Engineer: The target is an HTH arsR-type domain-containing protein from Verrucomicrobiota.

Target sequence: MTSITTDRRVEIIKALAHPVRLEIAQSLADGPRCVSDFVEKFGCDMSTVSKHLTLMRKAGWVSCEKKGLQVYYQLSCECLPTFLRCIESIGEDTSACDC

Starting minibinder sequence: SALAAIADEVLRILQRYLRGYEEGTISVDDAFKNAYRDLMNVVRKNRGYSKKFLLDAMEIAYNRIADKLSDDSREFVWNALSYTVRKLQ

Modelled complex:
Amino acid sequence: MTSITTDRRVEIIKALAHPVRLEIAQSLADGPRCVSDFVEKFGCDMSTVSKHLTLMRKAGWVSCEKKGLQVYYQLSCECLPTFLRCIESIGEDTSACDC
Amino acid sequence: SALAAIADEVLRILQRYLRGYEEGTISVDDAFKNAYRDLMNVVRKNRGYSKKFLLDAMEIAYNRIADKLSDDSREFVWNALSYTVRKLQ
Repeated sequence: MTSITTDRRVEIIKALAHPVRLEIAQSLADGPRCVSDFVEKFGCDMSTVSKHLTLMRKAGWVSCEKKGLQVYYQLSCECLPTFLRCIESIGEDTSACDC
Repeated sequence: SALAAIADEVLRILQRYLRGYEEGTISVDDAFKNAYRDLMNVVRKNRGYSKKFLLDAMEIAYNRIADKLSDDSREFVWNALSYTVRKLQ
């Protein structure tokens, strides 16, 4: 690890700035999932889901591992569910910063 | 054996599209589409075998290619195979 730039920090945050990717993050808070789980959930093709997951993996939000013939994704950052709840608090009232 | 022969054919297909992906000579969309096409051709040619037999062959091919790859390339290979695996389940 060297230094992390402002541009890199923006890229990491941008990896969550999409409705599908927020839903992926929320689903993974409940446990590991494979690509086909998300294909079925969102009704979009595999290459679209894979692109979202790769973007999140390269940003560091998720990692993947092999289990049999399936690739499972899981959160790399245990604080992400808390972050998502913090975001929701900001959207709901002005006292959100007490998280 | 038939299992080994099918696994070898699957492996060749995965290696072809992995190379294109790593070299940047094919888009991810095209690589997945073409890999699915070629893998389903293998499935069609081998319809005489059970779904489990074909899945075993794909697992053998997957295990042979995946162990030595970077995380990025391993993710690509796993996802390229997944369309066909889903169809066999």

Analyst: Every structure and binding effect here is a computer prediction, not a measurement.

Engineer: What does Phe32Tyr, in the binder's second helix, do?

Analyst: Predicted affinity increases greatly, and this variant becomes the working design. The starting binder has no reliable placement on the target, whereas Tyr32 settles against target Ser47 and Ser50. The only addition is a hydroxyl, which plausibly suits the ring to these small polar neighbours, although no hydrogen bond from it is evident.

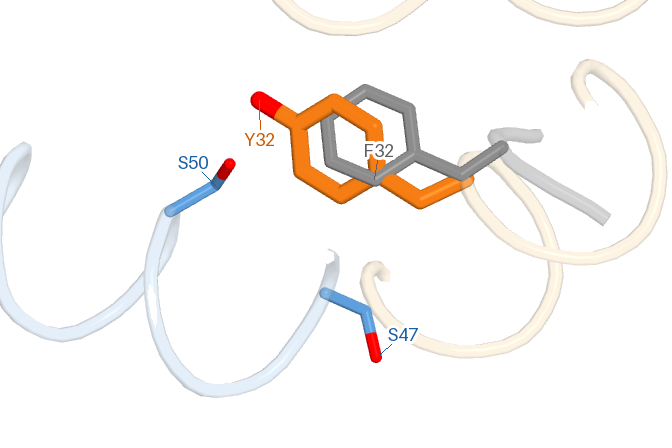
Phe32Tyr beside target Ser47 and Ser50, with the old side chain gray, the new one orange and target residues blue. Only one of the repeated predictions is pictured each time, with dashes for its possible hydrogen bonds; the text counts only contacts that most of the models share.

Engineer: What about Glu59Asp in the third helix with Tyr83Ala in the fourth?

Analyst: The pair is predicted to be strongly deleterious and is dropped. Binder Tyr83 hydrogen-bonds to target Ser50 and the Met46 backbone; alanine still touches Met46 but loses those bonds. Binder Asp59 stays against target Leu69 and adds a salt bridge to Lys66. Losing the tyrosine could be costly, but this step cannot separate the substitutions.

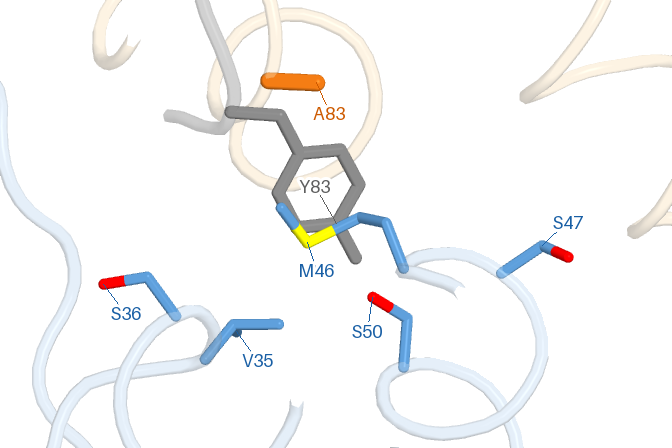
Tyr83Ala with target Val35, Ser36, Met46, Ser47 and Ser50.

Engineer: And Leu55Gln in the third helix with Glu75Trp in the fourth?

Analyst: That is expected to be a much weaker binder, so the working design stands. Binder Leu55 lies against target Leu69, while binder Glu75 hydrogen-bonds to target Thr54 and Tyr73 and pairs with Arg57. The variant no longer docks convincingly. Either making a hydrophobic contact polar or replacing a well-connected carboxylate with a bulky ring could be responsible.

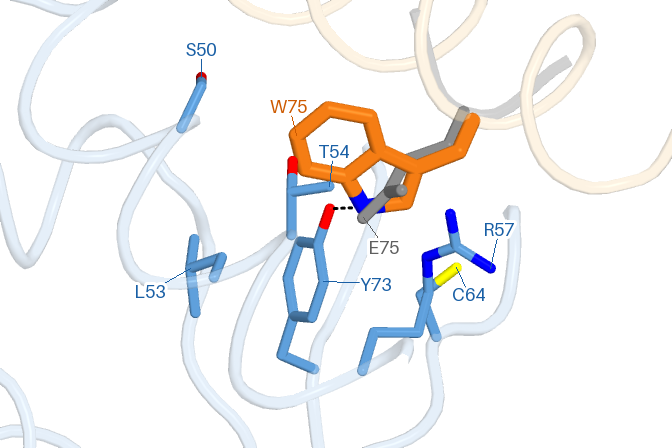
Glu75Trp among target residues including Thr54, Arg57, Cys64 and Tyr73.

Engineer: How does Ala80Leu, in the fourth helix, fare?

Analyst: It gives a better predicted binder and joins the working design. The alanine has no consistent target contact, and leucine only grazes target Met46. Elsewhere, binder Tyr32 reaches Met46 and binder Asn79 meets target Val35 and Tyr73, while some contacts go, including binder Tyr83's bond to the Met46 backbone. The larger side chain may help indirectly, by adjusting how the helices sit.

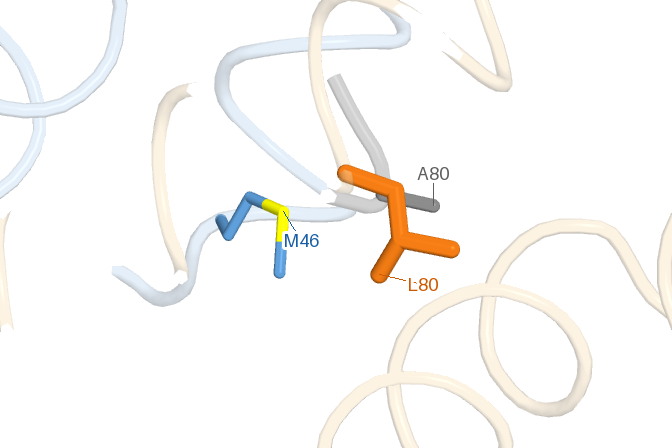
Ala80Leu next to target Met46.

Engineer: What happens with Glu59Val alone?

Analyst: Predicted affinity decreases sharply, and glutamate stays. Binder Glu59 rests on target Leu69, but with valine the binding arrangement becomes uncertain. A hydrophobic neighbour does not guarantee that a hydrophobic replacement fits. Valine is shorter, uncharged and less favorable in a helix, any of which might matter.

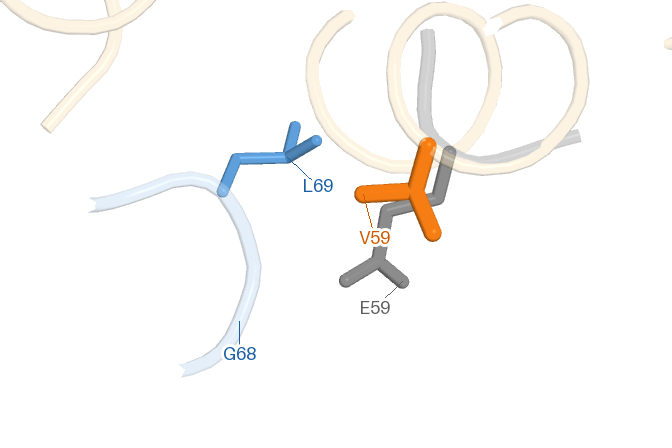
Glu59Val, laid onto the earlier design's pose, near target Gly68 and Leu69.

Engineer: What comes of Asp71Glu, early in the fourth helix?

Analyst: It is predicted to be neutral and is not kept. Aspartate just brushes target Arg57, and the longer glutamate forms a salt bridge with it, while binder Arg86 loses contact with target Gln70. The new charge pair may gain little over interacting with water.

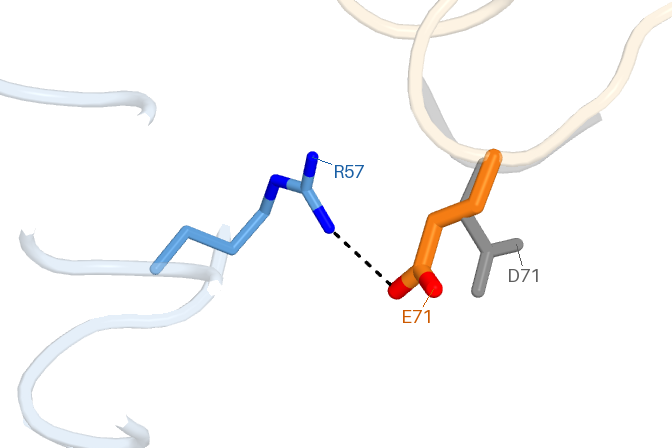
Asp71Glu beside target Arg57.

Engineer: And Val28Gln, in the second helix?

Analyst: This is a far poorer predicted binder, so valine remains. Both side chains touch target Lys51, but the surroundings shift. Binder Asp29 loses its hydrogen bond to target Ser47, binder Tyr32 leaves target Ser50, and binder Glu59 leaves target Leu69. New contacts with target Ser50 and Lys58 apparently do not compensate. Compact valine may help seat this helix.

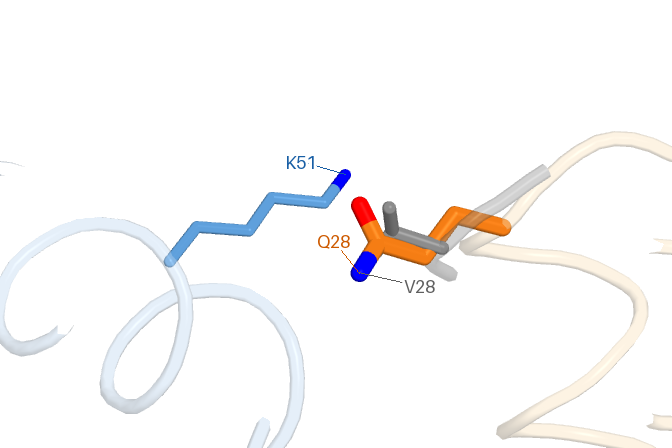
Val28Gln beside target Lys51.

Engineer: What do Ser82Asp and Val85Ser do together in the fourth helix?

Analyst: They are predicted to be beneficial, and both enter the working design. Like the serine before it, binder Asp82 contacts target Gln70 and Val71 and hydrogen-bonds to the Val71 backbone. Binder position 85 stays on target Leu69. The differences lie nearby: binder Met58 and Leu81 close in on Leu69, and binder Arg86 trades target Ser36 and Asp37 for a hydrogen bond to Tyr72. Fuller enclosure of Leu69 may explain the gain, but neither substitution can be credited alone.

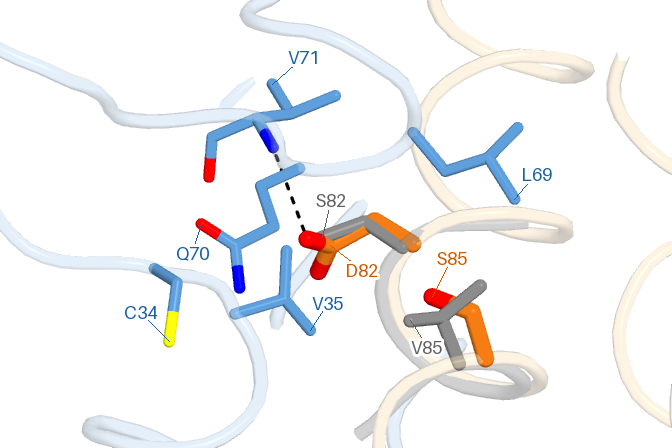
Ser82Asp and Val85Ser with target Cys34, Val35, Leu69, Gln70 and Val71.

Engineer: How about Asp72Thr in the same helix?

Analyst: Predicted affinity is essentially unchanged, and aspartate is retained. Its salt bridges with target Arg57 and Lys58 give way to threonine's hydrogen bond and packing with Lys58. Binder Asp71 takes over the pairing with Arg57, which may cushion the change.

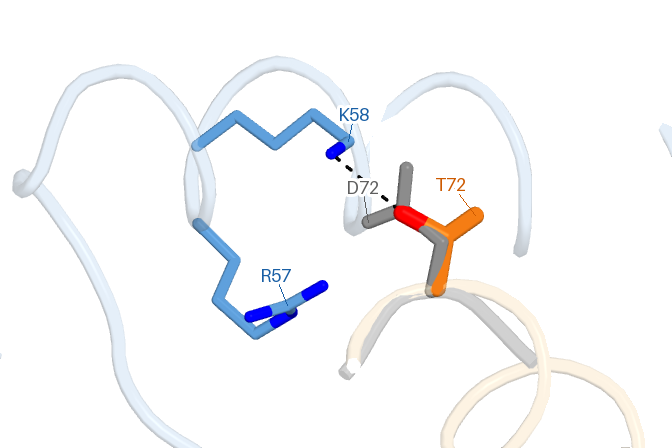
Asp72Thr with target Arg57 and Lys58.

Engineer: What is the effect of Lys33His, in the second helix?

Analyst: The variant is expected to bind about equally well, so the working design holds. Lysine only skims target Asp45 and Ser47, whereas histidine hydrogen-bonds to both. The contacts do not explain why this brings no advantage.

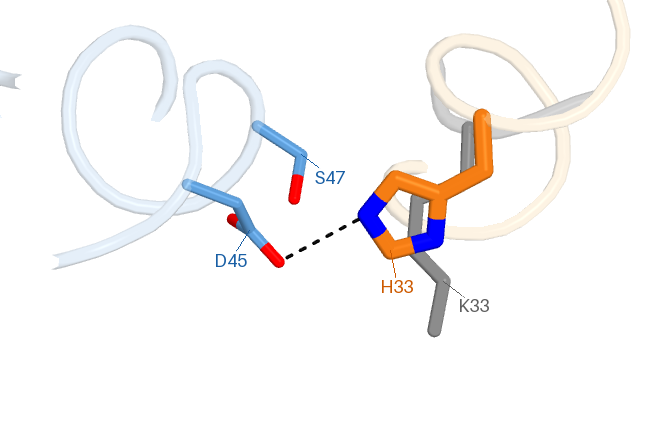
Lys33His near target Asp45 and Ser47.

Engineer: And Glu59Asp combined with Ser85Arg?

Analyst: Predicted affinity decreases steeply, and neither is kept. In the working design both binder positions touch target Leu69, and Glu59 also forms a salt bridge with target Lys66. The variant has no dependable bound structure. Arginine might crowd the Leu69 loop, or aspartate might fit less well. Every step so far that replaces Glu59 fares badly, though only the valine substitution is isolated.

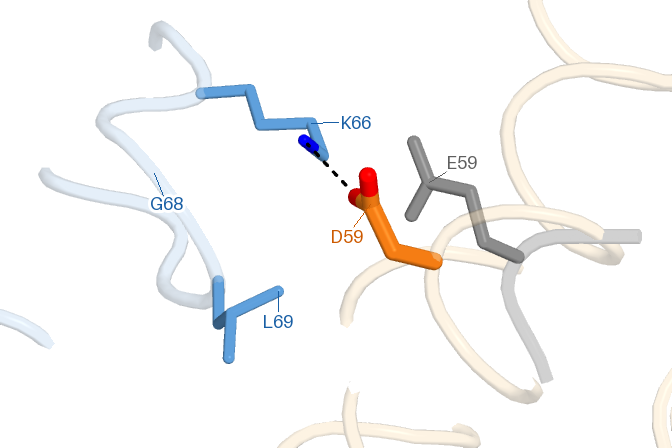
Glu59Asp with target Lys66, Gly68 and Leu69.

Engineer: What about Asp82Ser with Arg86Asn, toward the end of the fourth helix?

Analyst: That makes a poorer predicted binder and is set aside. Binder position 82 keeps its contacts on returning to serine. Binder Arg86 lies along target Cys34 and Gln70 and hydrogen-bonds to Tyr72, while the shorter asparagine bonds to Ser36 and Gln70 instead. Arginine's reach may matter, but so may the loss of Asp82.

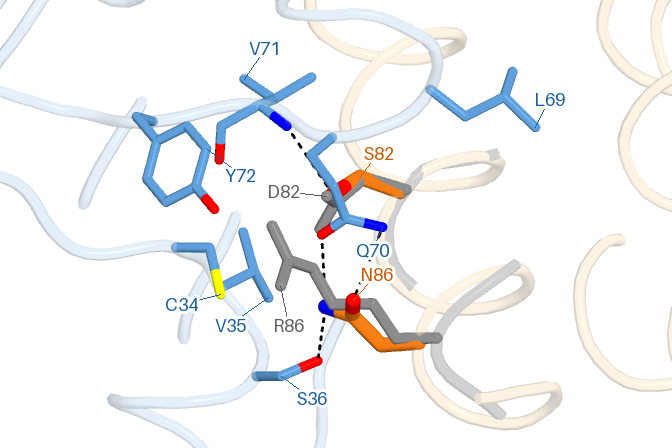
Asp82Ser and Arg86Asn among target residues including Cys34, Ser36, Gln70, Val71 and Tyr72.

Engineer: How does Asn79Trp, midway along that helix, turn out?

Analyst: It is predicted to be highly deleterious, so asparagine stays. Binder Asn79 touches target Val35 and hydrogen-bonds to Tyr73. Tryptophan preserves both interactions and extends to target Met46, Val49, Ser50 and Leu53. However, binder Tyr32, Glu75 and Tyr83 lose packing against target Ser50, Tyr73 and Ser36, respectively. The large ring seems to win its contacts at its neighbours' expense.

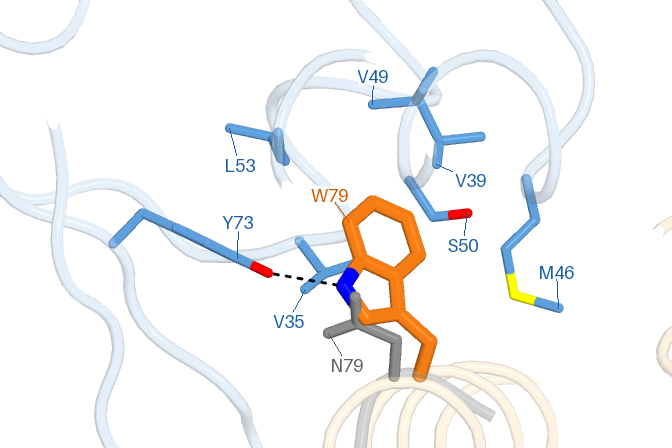
Asn79Trp amid target residues including Val35, Met46, Val49, Ser50, Leu53 and Tyr73.

Engineer: And Arg44Lys, in the second helix?

Analyst: The prediction is neutral, and the substitution is not adopted. Neither side chain engages the target consistently, and the positive charge is conserved. The salt bridge between binder Glu59 and target Lys66 disappears, suggesting that this bridge is not the main reason glutamate suits that position.

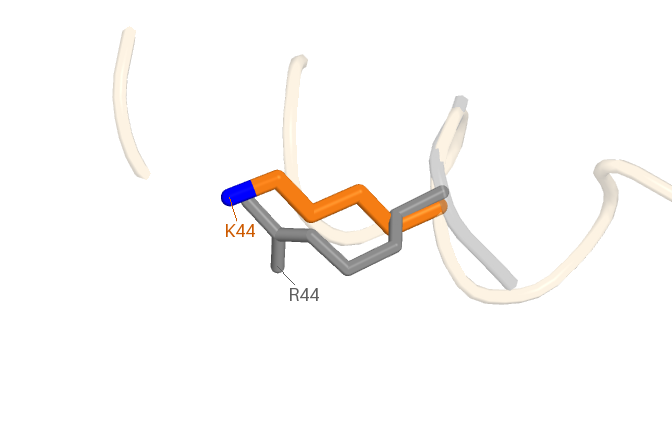
Arg44Lys, with no target residue close enough to be drawn.

Engineer: What does Trp78Ala do in the fourth helix?

Analyst: Predicted affinity stays about level, and the working design keeps tryptophan. Its ring covers target Cys64, Glu65, Lys66 and Val71 on the strands, while alanine reaches only Lys66. The contacts offer no clear reason for such tolerance, so a broad footprint need not mean a large contribution.

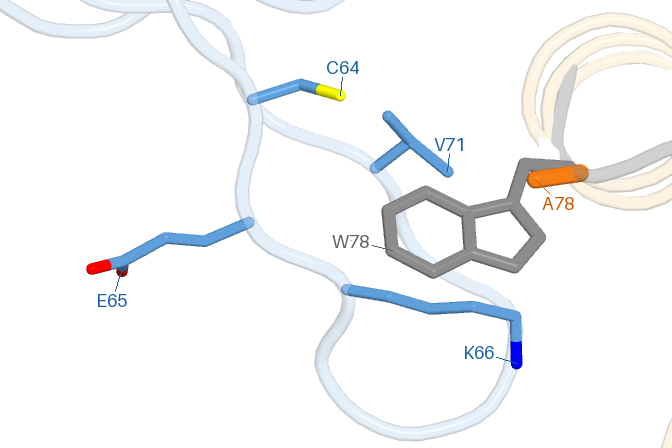
Trp78Ala with target Cys64, Glu65, Lys66 and Val71.

Engineer: What about Asp72Met?

Analyst: It is predicted to be neutral and is left out. Methionine gives up the salt bridges to target Arg57 and Lys58 and leans on Thr54 and Lys58. As with threonine, binder Asp71 picks up Arg57, so a charge at position 72 appears dispensable with another acid next door.

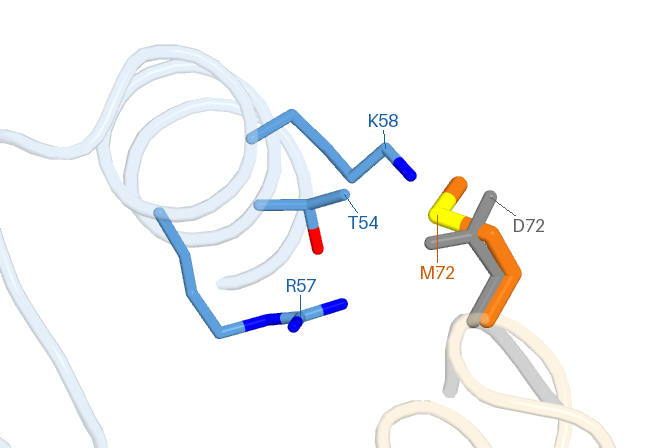
Asp72Met with target Thr54, Arg57 and Lys58.

Engineer: And Trp78Asp together with Arg86Asn?

Analyst: This variant is expected to be a far weaker binder and is dropped. Binder Asp78 gains a salt bridge to target Lys66 but loses Cys64 and Glu65. Binder Asn86 bonds to target Ser36, without arginine's contacts to Cys34, Gln70 and Tyr72. Since alanine is tolerated at 78, losing the ring alone seems an unlikely cause. The added charge, Arg86Asn or both may be responsible.

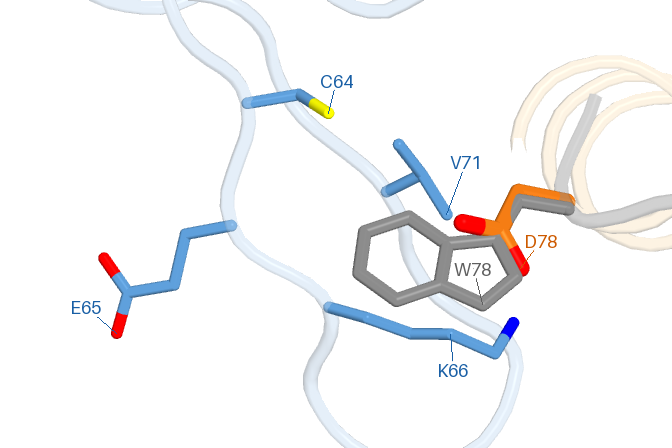
Trp78Asp with target Cys64, Glu65, Lys66 and Val71.

Engineer: Which design is best overall?

Analyst: The working design carrying Phe32Tyr, Ala80Leu, Ser82Asp and Val85Ser. It is a far better predicted binder than the start and has a confidently modelled interface.

Its sequence: SALAAIADEVLRILQRYLRGYEEGTISVDDAYKNAYRDLMNVVRKNRGYSKKFLLDAMEIAYNRIADKLSDDSREFVWNLLDYTSRKLQ

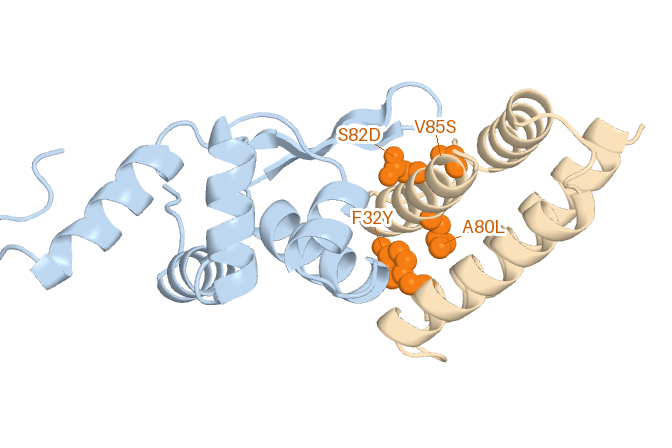
The whole final complex, with the target pale blue, the binder pale orange and side chains that differ from the start as orange spheres.

Engineer: So what does this target want from a binder?

Analyst: The predictions favor an interface built on the binder's fourth helix. There, acidic Glu75 meets target Thr54, Arg57 and Tyr73, small polar Asn79 bonds to Tyr73, aromatic Tyr83 covers target Met46, and long Arg86 reaches target Tyr72. Support for Glu75, Tyr83 and Arg86 comes only from paired substitutions. Leucine is favored at 80, as is Asp82 together with Ser85.

On the second helix, they favor tyrosine at 32 against target Ser47 and Ser50, and compact valine at 28 against target Lys51. On the third, they favor keeping Glu59, which surrounds target Leu69 along with binder Leu55, Met58, Leu81 and Ser85.

Binder positions 33, 44, 71, 72 and 78 tolerate the single substitutions tried, without predicted gain. The changes to avoid are tryptophan at 79, glutamine at 28, valine at 59 and, less certainly, aspartate at 59 or asparagine at 86. Extra salt bridges, hydrogen bonds or bulk do not by themselves raise predicted affinity.